A nanobody against the globin of Thioalkalivibrio versutus

The starting design was a 119-residue nanobody that lay across the globin's helices, using its three CDR loops and part of its framework. Its structures and all the binding effects below come from computation, not measurement.

Target: MTPPNVESSYRRCCADASFLARFRLALRAADGQVSGIFDPLSARQQEVMLDASIRAALDFSSGDPQGASRVSEMIHVHGRQGRVPVPPALYPVWLESLIQAVRETDPHWSDALERRWRAQLMPAVDMFVELYLSA

Starting nanobody: QVQLVESGGGLVQAGGSLRLSCAASGSTFSPFYMGWYRQAPGKQRELVATIIIGGTTIYADSVKGRFTISRDNAKNTVYLQMNSLKPEDTAVYYCRHHYLTEDEYLGYWGQGTQVTVSS

Structure prediction before any mutation:
Amino acid sequence: MTPPNVESSYRRCCADASFLARFRLALRAADGQVSGIFDPLSARQQEVMLDASIRAALDFSSGDPQGASRVSEMIHVHGRQGRVPVPPALYPVWLESLIQAVRETDPHWSDALERRWRAQLMPAVDMFVELYLSA
Amino acid sequence: QVQLVESGGGLVQAGGSLRLSCAASGSTFSPFYMGWYRQAPGKQRELVATIIIGGTTIYADSVKGRFTISRDNAKNTVYLQMNSLKPEDTAVYYCRHHYLTEDEYLGYWGQGTQVTVSS
């Protein structure tokens, strides 16, 4: 089960209309390869996709079987031979950009909350990185 | 504190089977991931199969249909049943567990067990 304070933090962030825009902009600013993936999509489509990625990662770490199935499907899509390959180096960028957006939007941000976010996001990050070449 | 001990490796002819075991000692709770990696000489270590705390399994494409990962929660042990073995499966197989708490995500490795598949 995802810790209550990470889930509460996600809800507070989502209540701030700027949250996903901050995440999108931080991610695109951090790495030029992201621009190539995102340029065909509208800003709204990018933000919907990014929100779905957060939800999938948190559901996965909670031990939810539907979350595990969703991550498994996403690994197939984003692996080296998938329809939308995502190089493994981009997952740390995704992580840091998300943490920055949470830091900027959650009024209850703390160092302890950051550690909890990182711990809860890492299981999915590891799977995508570790299975890139094997998927 | 957590120690992982693999067993069950060895030499087998192509088409044969082996069953690897990985027992955890010193652990106080169930890991989030229990899995198997392998590394052949001159190659990068790769994930072979993993089982997640909720029971979902994920396999590398190269082993799907031939390998089955399972766990015995009472014994804190994960197994890899390897059937229809090929020379390409020759590698050192490593057990890895990851533990997830509210604010920590920690991984542990076993020492590895050699699997050799002769043609």

Numbering is sequential along each chain, not by an antibody scheme. The binder's Phe32, Tyr33, Leu47 and Ile52 covered a hydrophobic patch formed by the target's Phe60, Pro123, Met127 and Leu131. CDR3 reached along the helix carrying target Arg116, Gln120 and Asp126. Each step mutated the best design so far, the incumbent, and was judged against it.

The first step was I58V+L100I. Binder Ile58, in CDR2, touched target Ser72, while Leu100, in CDR3, lay against Ser61, Ala119, Gln120 and Pro123. The pair made predicted binding much weaker. No reliable placement emerged, so either the shorter valine or the branching of isoleucine near the backbone could have been responsible.

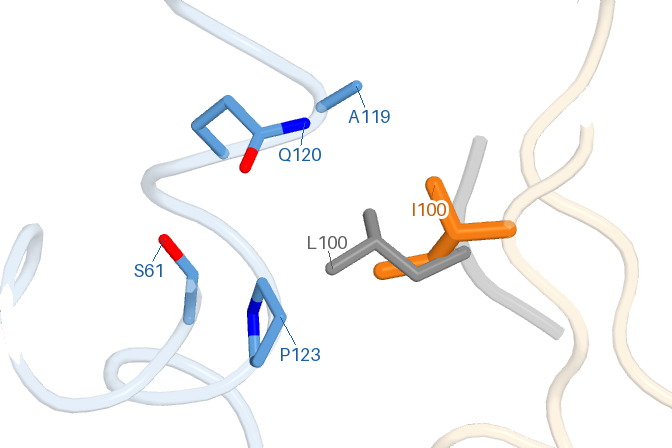
L100I overlaid on the earlier pose by target Ser61, Ala119, Gln120 and Pro123, with the old side chain gray, the new orange and target residues blue. Throughout, dashed lines are the polar contacts of just the one model drawn; the text goes by what most predictions agree on, which may be fewer bonds.

Next came I52Q, at a CDR2 residue resting on target Phe60. If this mutation were made, binding would probably be severely compromised. The model could not settle on a complex, plausibly because a polar amide is a poor partner for that hydrophobic surface.

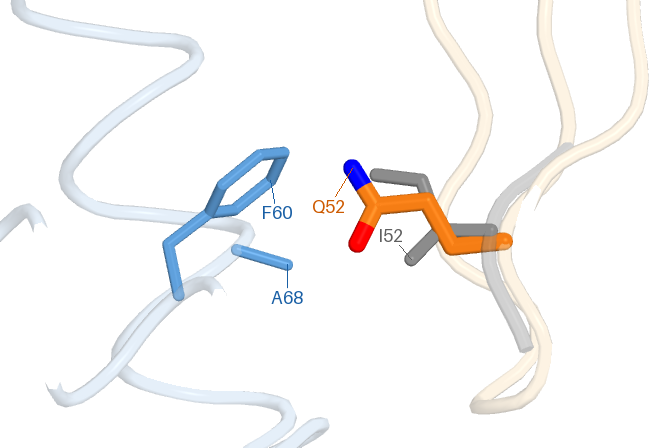
I52Q overlaid on the earlier pose, near target Phe60 and Ala68.

L100F changed only the leucine between target Ser61 and the Ala119 to Pro123 stretch. Scoring it suggested far poorer binding. There was no dependable pose, and I suspect this niche has too little room for a rigid ring.

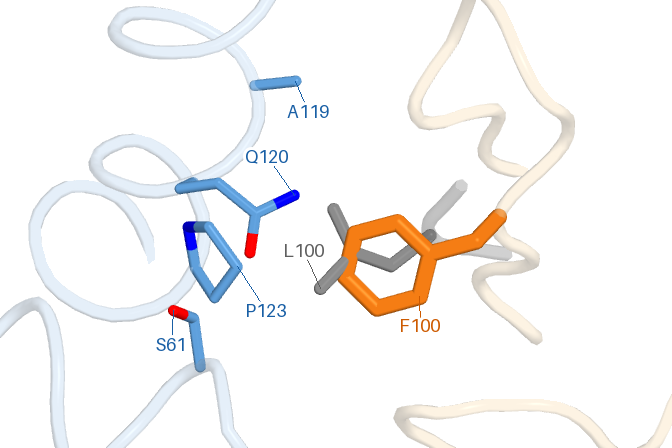
L100F overlaid on the earlier pose, among target Ser61, Ala119, Gln120 and Pro123.

T50S altered a CDR2 threonine that only grazed target Met127. Basically, it pushed predicted binding sharply downward. The nanobody's placement became uncertain, which so marginal a contact hardly explains; the missing methyl may have supported neighbouring binder residues.

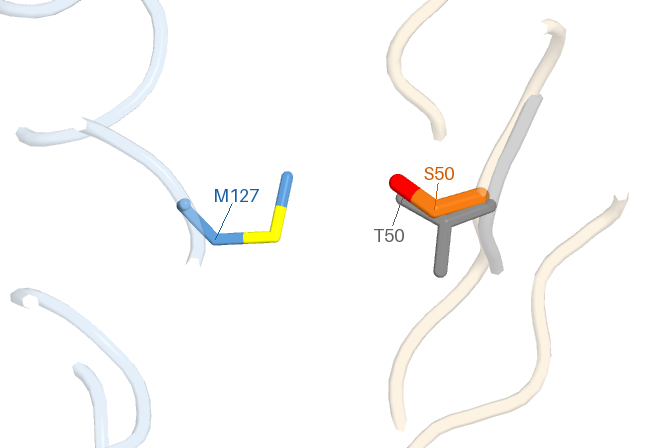
T50S overlaid on the earlier pose, beside target Met127.

F29L changed a CDR1 residue with no consistent target contact. It made predicted binding stronger and became the incumbent. Leu29 also stayed clear of the target, but binder Ile58 now reached target Leu131. The benefit was presumably indirect, perhaps through how the loops settled.

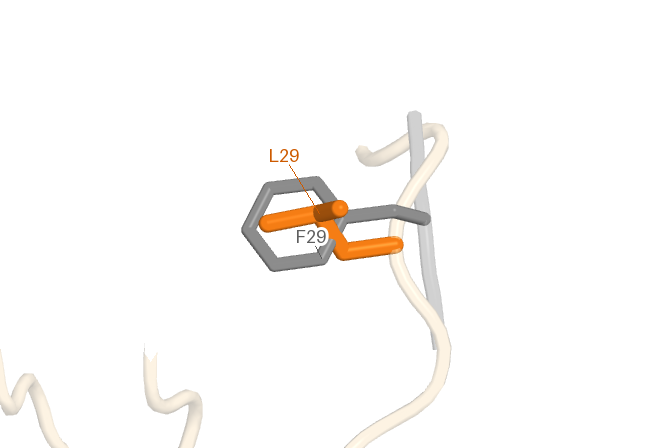
F29L, with no target residue near enough to draw.

F32L+I52L followed. Binder Phe32, in CDR1, touched target Phe60, Ser61 and Pro123, and Ile52 now touched Phe60 and Met127. With both mutations, binding would probably be compromised, so neither was kept. Leu32 lost Phe60, and Leu52 exchanged Met127 for Ala68. Binder Ile53 gained target Gly63 and Asp103 formed a salt bridge with Arg116, but these apparently did not repay thinner coverage of the hydrophobic patch.

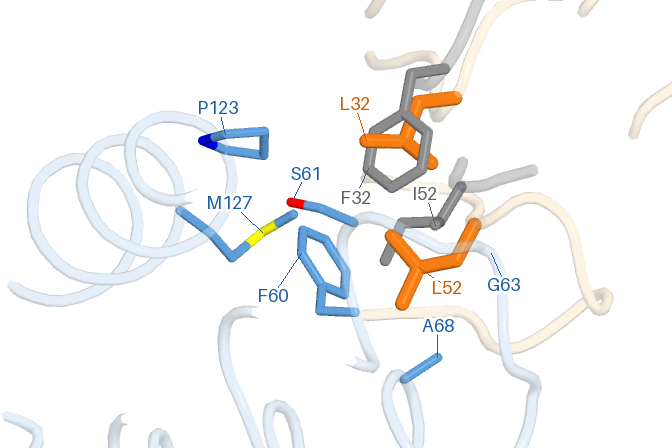
F32L and I52L, with target Phe60, Ser61, Ala68, Pro123 and Met127.

F32L+T56E combined the same change at the ring over target Phe60 with one at CDR2's Thr56, which touched Ala68. Scoring the pair suggested much poorer binding. Without a trustworthy complex, this step could not separate the lost ring from the added charge.

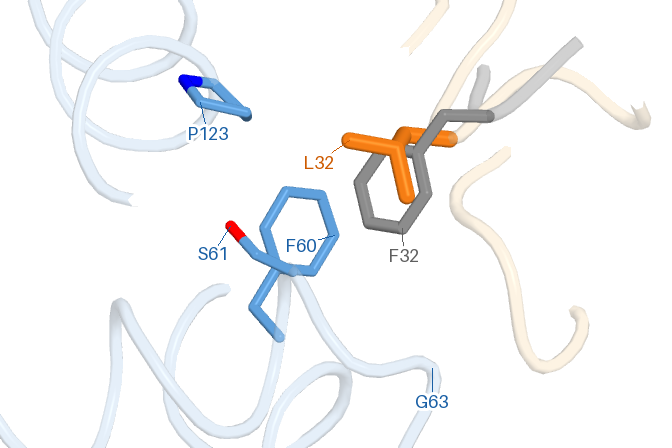
F32L near target Phe60, Ser61, Gly63 and Pro123.

In I58P+E104D, the binder's isoleucine had touched target Ser72 and Leu131, while its CDR3 glutamate just brushed Ala119. The pair pushed predicted binding far downward. No clear binding mode remained. Proline could have distorted the strand after the CDR2 turn, though the aspartate was never tested alone.

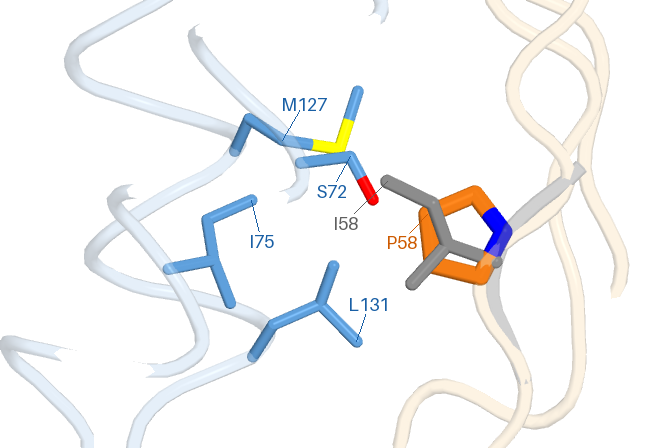
I58P overlaid on the earlier pose, near target Ser72, Ile75, Met127 and Leu131.

F32G+D103N replaced the ring against target Phe60, Ser61 and Pro123 and the CDR3 aspartate against Arg116. It made predicted binding much weaker. The complex was poorly defined. Glycine offers no side chain to bury, and asparagine gives up a charge complementary to arginine, so either could have hurt.

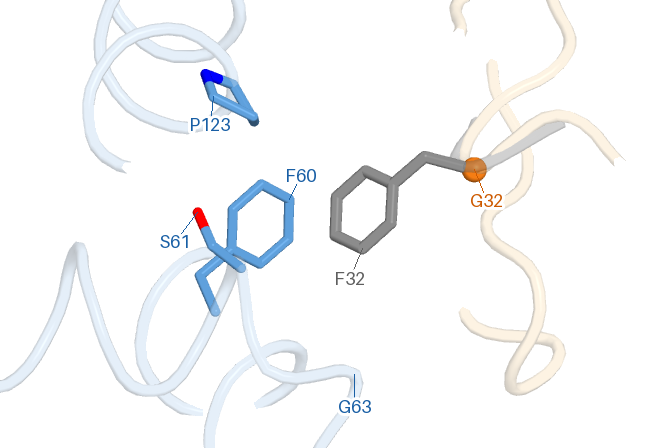
F32G overlaid on the earlier pose, near target Phe60, Ser61, Gly63 and Pro123.

Then came I53P+Y105F. Ile53, in CDR2, skimmed target Gly63; Tyr105, in CDR3, lay against Ala119, Met122, Pro123 and Asp126, hydrogen bonding to the last. Were both changed, binding would probably be badly compromised. No convincing pose survived. Phenylalanine cannot make that bond, but proline might equally have bent CDR2.

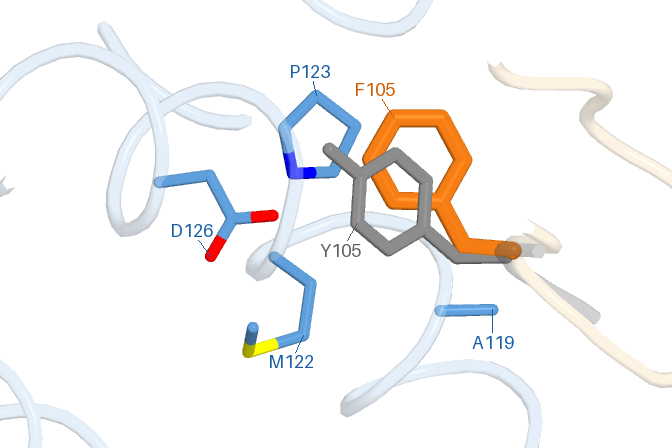
Y105F overlaid on the earlier pose, near target Ala119, Met122, Pro123 and Asp126.

T56E was then tried alone, at the threonine touching target Ala68. Scoring it suggested far poorer binding. Glu56 still met Ala68, while a backbone hydrogen bond between binder Asp61 and target Ser134 disappeared. The nanobody may have shifted in this background, but the local contacts do not explain so large a loss.

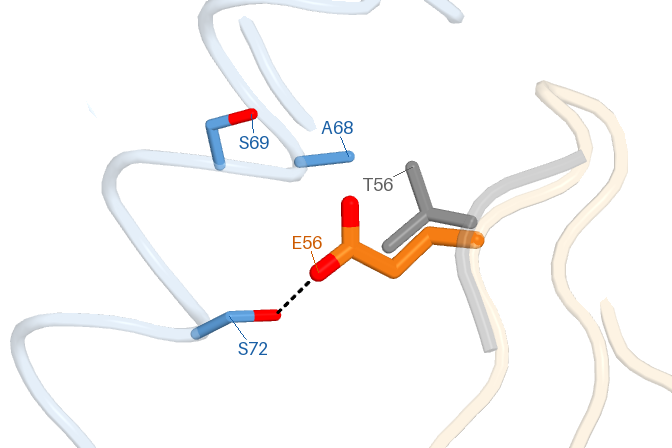
T56E beside target Ala68, Ser69 and Ser72.

D103E+Y105F changed the aspartate against target Arg116 and the tyrosine bonded to Asp126. Together they pushed predicted binding steeply downward. The model found no secure arrangement. Both variants lacking only the hydroxyl at binder position 105 had now fared badly, but each carried another mutation, so its role remained unproven.

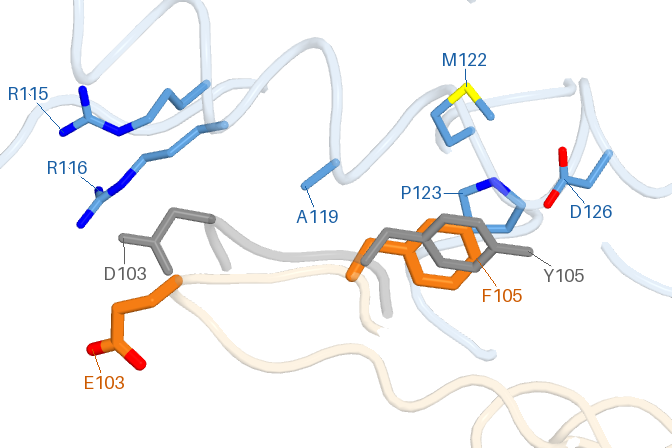
D103E and Y105F overlaid on the earlier pose, near target Arg115, Arg116, Pro123 and Asp126.

F32L+Y33L replaced adjacent CDR1 rings: Phe32 against target Phe60, Ser61 and Pro123, and Tyr33 against Pro123 and Met127. The pair made predicted binding stronger and joined F29L in the incumbent. Leu32 kept Ser61 and Pro123, while Leu33 moved onto Phe60. Elsewhere, binder Leu100 lost Pro123, and Tyr105 lost Asp126, hydrogen bond included. Leu33 may have covered what Leu32 vacated, which would fit the earlier F32L pairs doing poorly, but neither mutation was isolated.

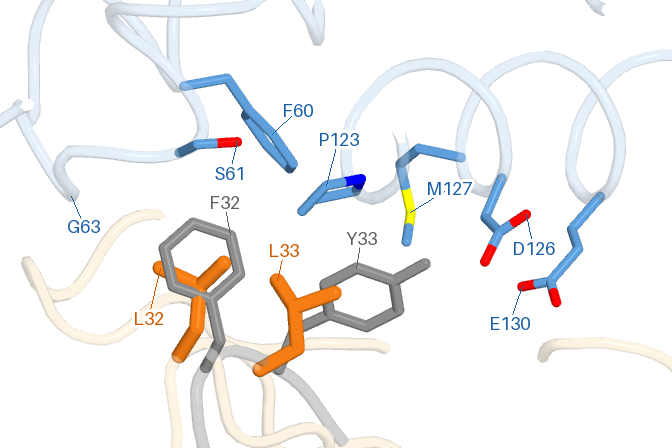
F32L and Y33L, with target Phe60, Ser61, Pro123 and Met127.

Y105L replaced the tyrosine that now touched target Met122 and Pro123. If it were made, binding would probably be greatly compromised. The pose became unreliable. Since the incumbent already lacked the Asp126 bond, the broad ring itself seems to have mattered.

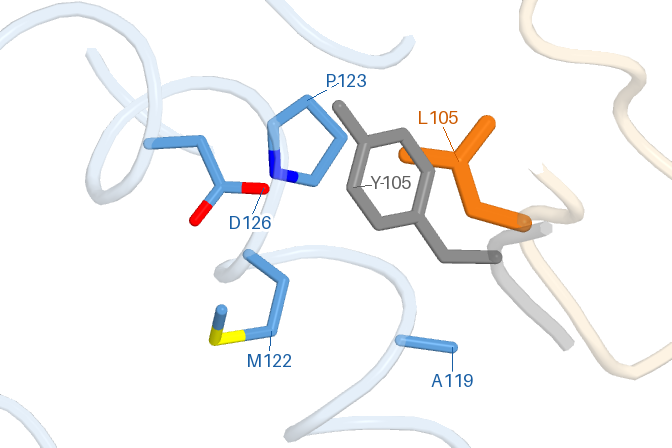
Y105L overlaid on the earlier pose, near target Ala119, Met122, Pro123 and Asp126.

I58L changed a binder residue now spanning target Ser72, Met127 and Leu131. Scoring it suggested essentially unchanged binding, and the incumbent stayed. Leu58 kept those partners. Binder Tyr105 regained its bond to Asp126, while Thr50 lost Met127 and Ile52 lost Ala68. A hydrophobic side chain of the same size apparently served equally well.

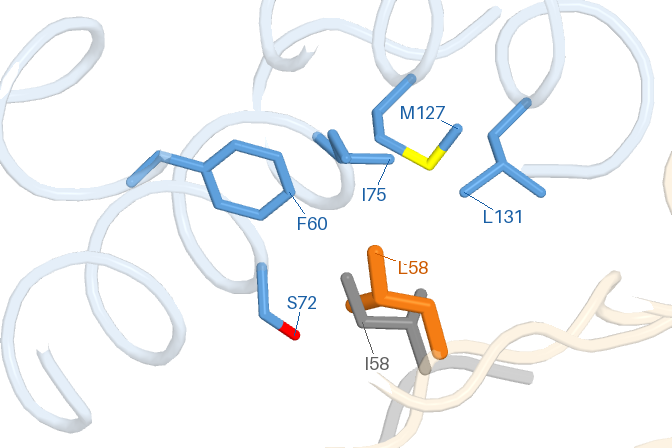
I58L near target Ser72, Ile75, Met127 and Leu131.

In T56E+E102D, the threonine had touched target Ala68, while CDR3's Glu102 touched Pro3, formed a salt bridge with Arg116 and made a backbone hydrogen bond to Gln120. Basically, the pair left predicted binding about where it was, and it was not adopted. Glu56 kept Ala68, the shorter Asp102 kept only the Gln120 bond, and binder Leu33 gained Met127. The salt bridge thus looked dispensable here. Why Glu56 was now tolerated is unclear; either the new CDR1 or Asp102 could have compensated.

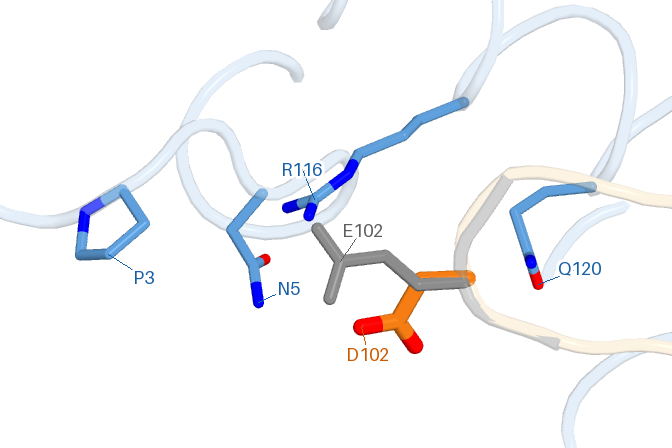
E102D near target Pro3, Asn5, Arg116 and Gln120.

The best design overall was F29L+F32L+Y33L, which had a confidently modelled interface and was predicted to bind better than the start.

Final nanobody: QVQLVESGGGLVQAGGSLRLSCAASGSTLSPLLMGWYRQAPGKQRELVATIIIGGTTIYADSVKGRFTISRDNAKNTVYLQMNSLKPEDTAVYYCRHHYLTEDEYLGYWGQGTQVTVSS

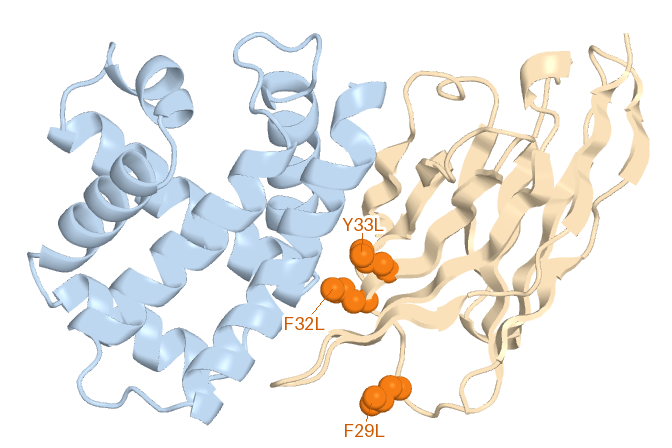
The final complex, target pale blue and binder pale orange, with side chains that differ from the start as orange spheres.

For this target, the predictions favor hydrophobic cover over Phe60, Pro123, Met127 and Leu131. On the binder, that meant leucines together at 32 and 33, Leu47, Ile52, and isoleucine or leucine at 58, with Thr50 alongside and Leu29 helping from outside the interface. In CDR3 they favor leucine at 100 and tyrosine at 105, backbone hydrogen bonds from 101 and 102 to target Gln120, and acidic residues near Arg116, although the salt bridge from 102 seemed optional. Framework hydrogen bonds, from Tyr37 to target Glu130 and Lys64 to target His76, completed the modelled interface but were never tested.

The predictions argue against glutamine at binder position 52, serine at 50, phenylalanine at 100 and leucine at 105, and make glutamate at 56 a risk that depends on background. Glycine at 32, prolines at 53 and 58, and phenylalanine at 105 also warrant caution, though each fared badly only alongside another mutation.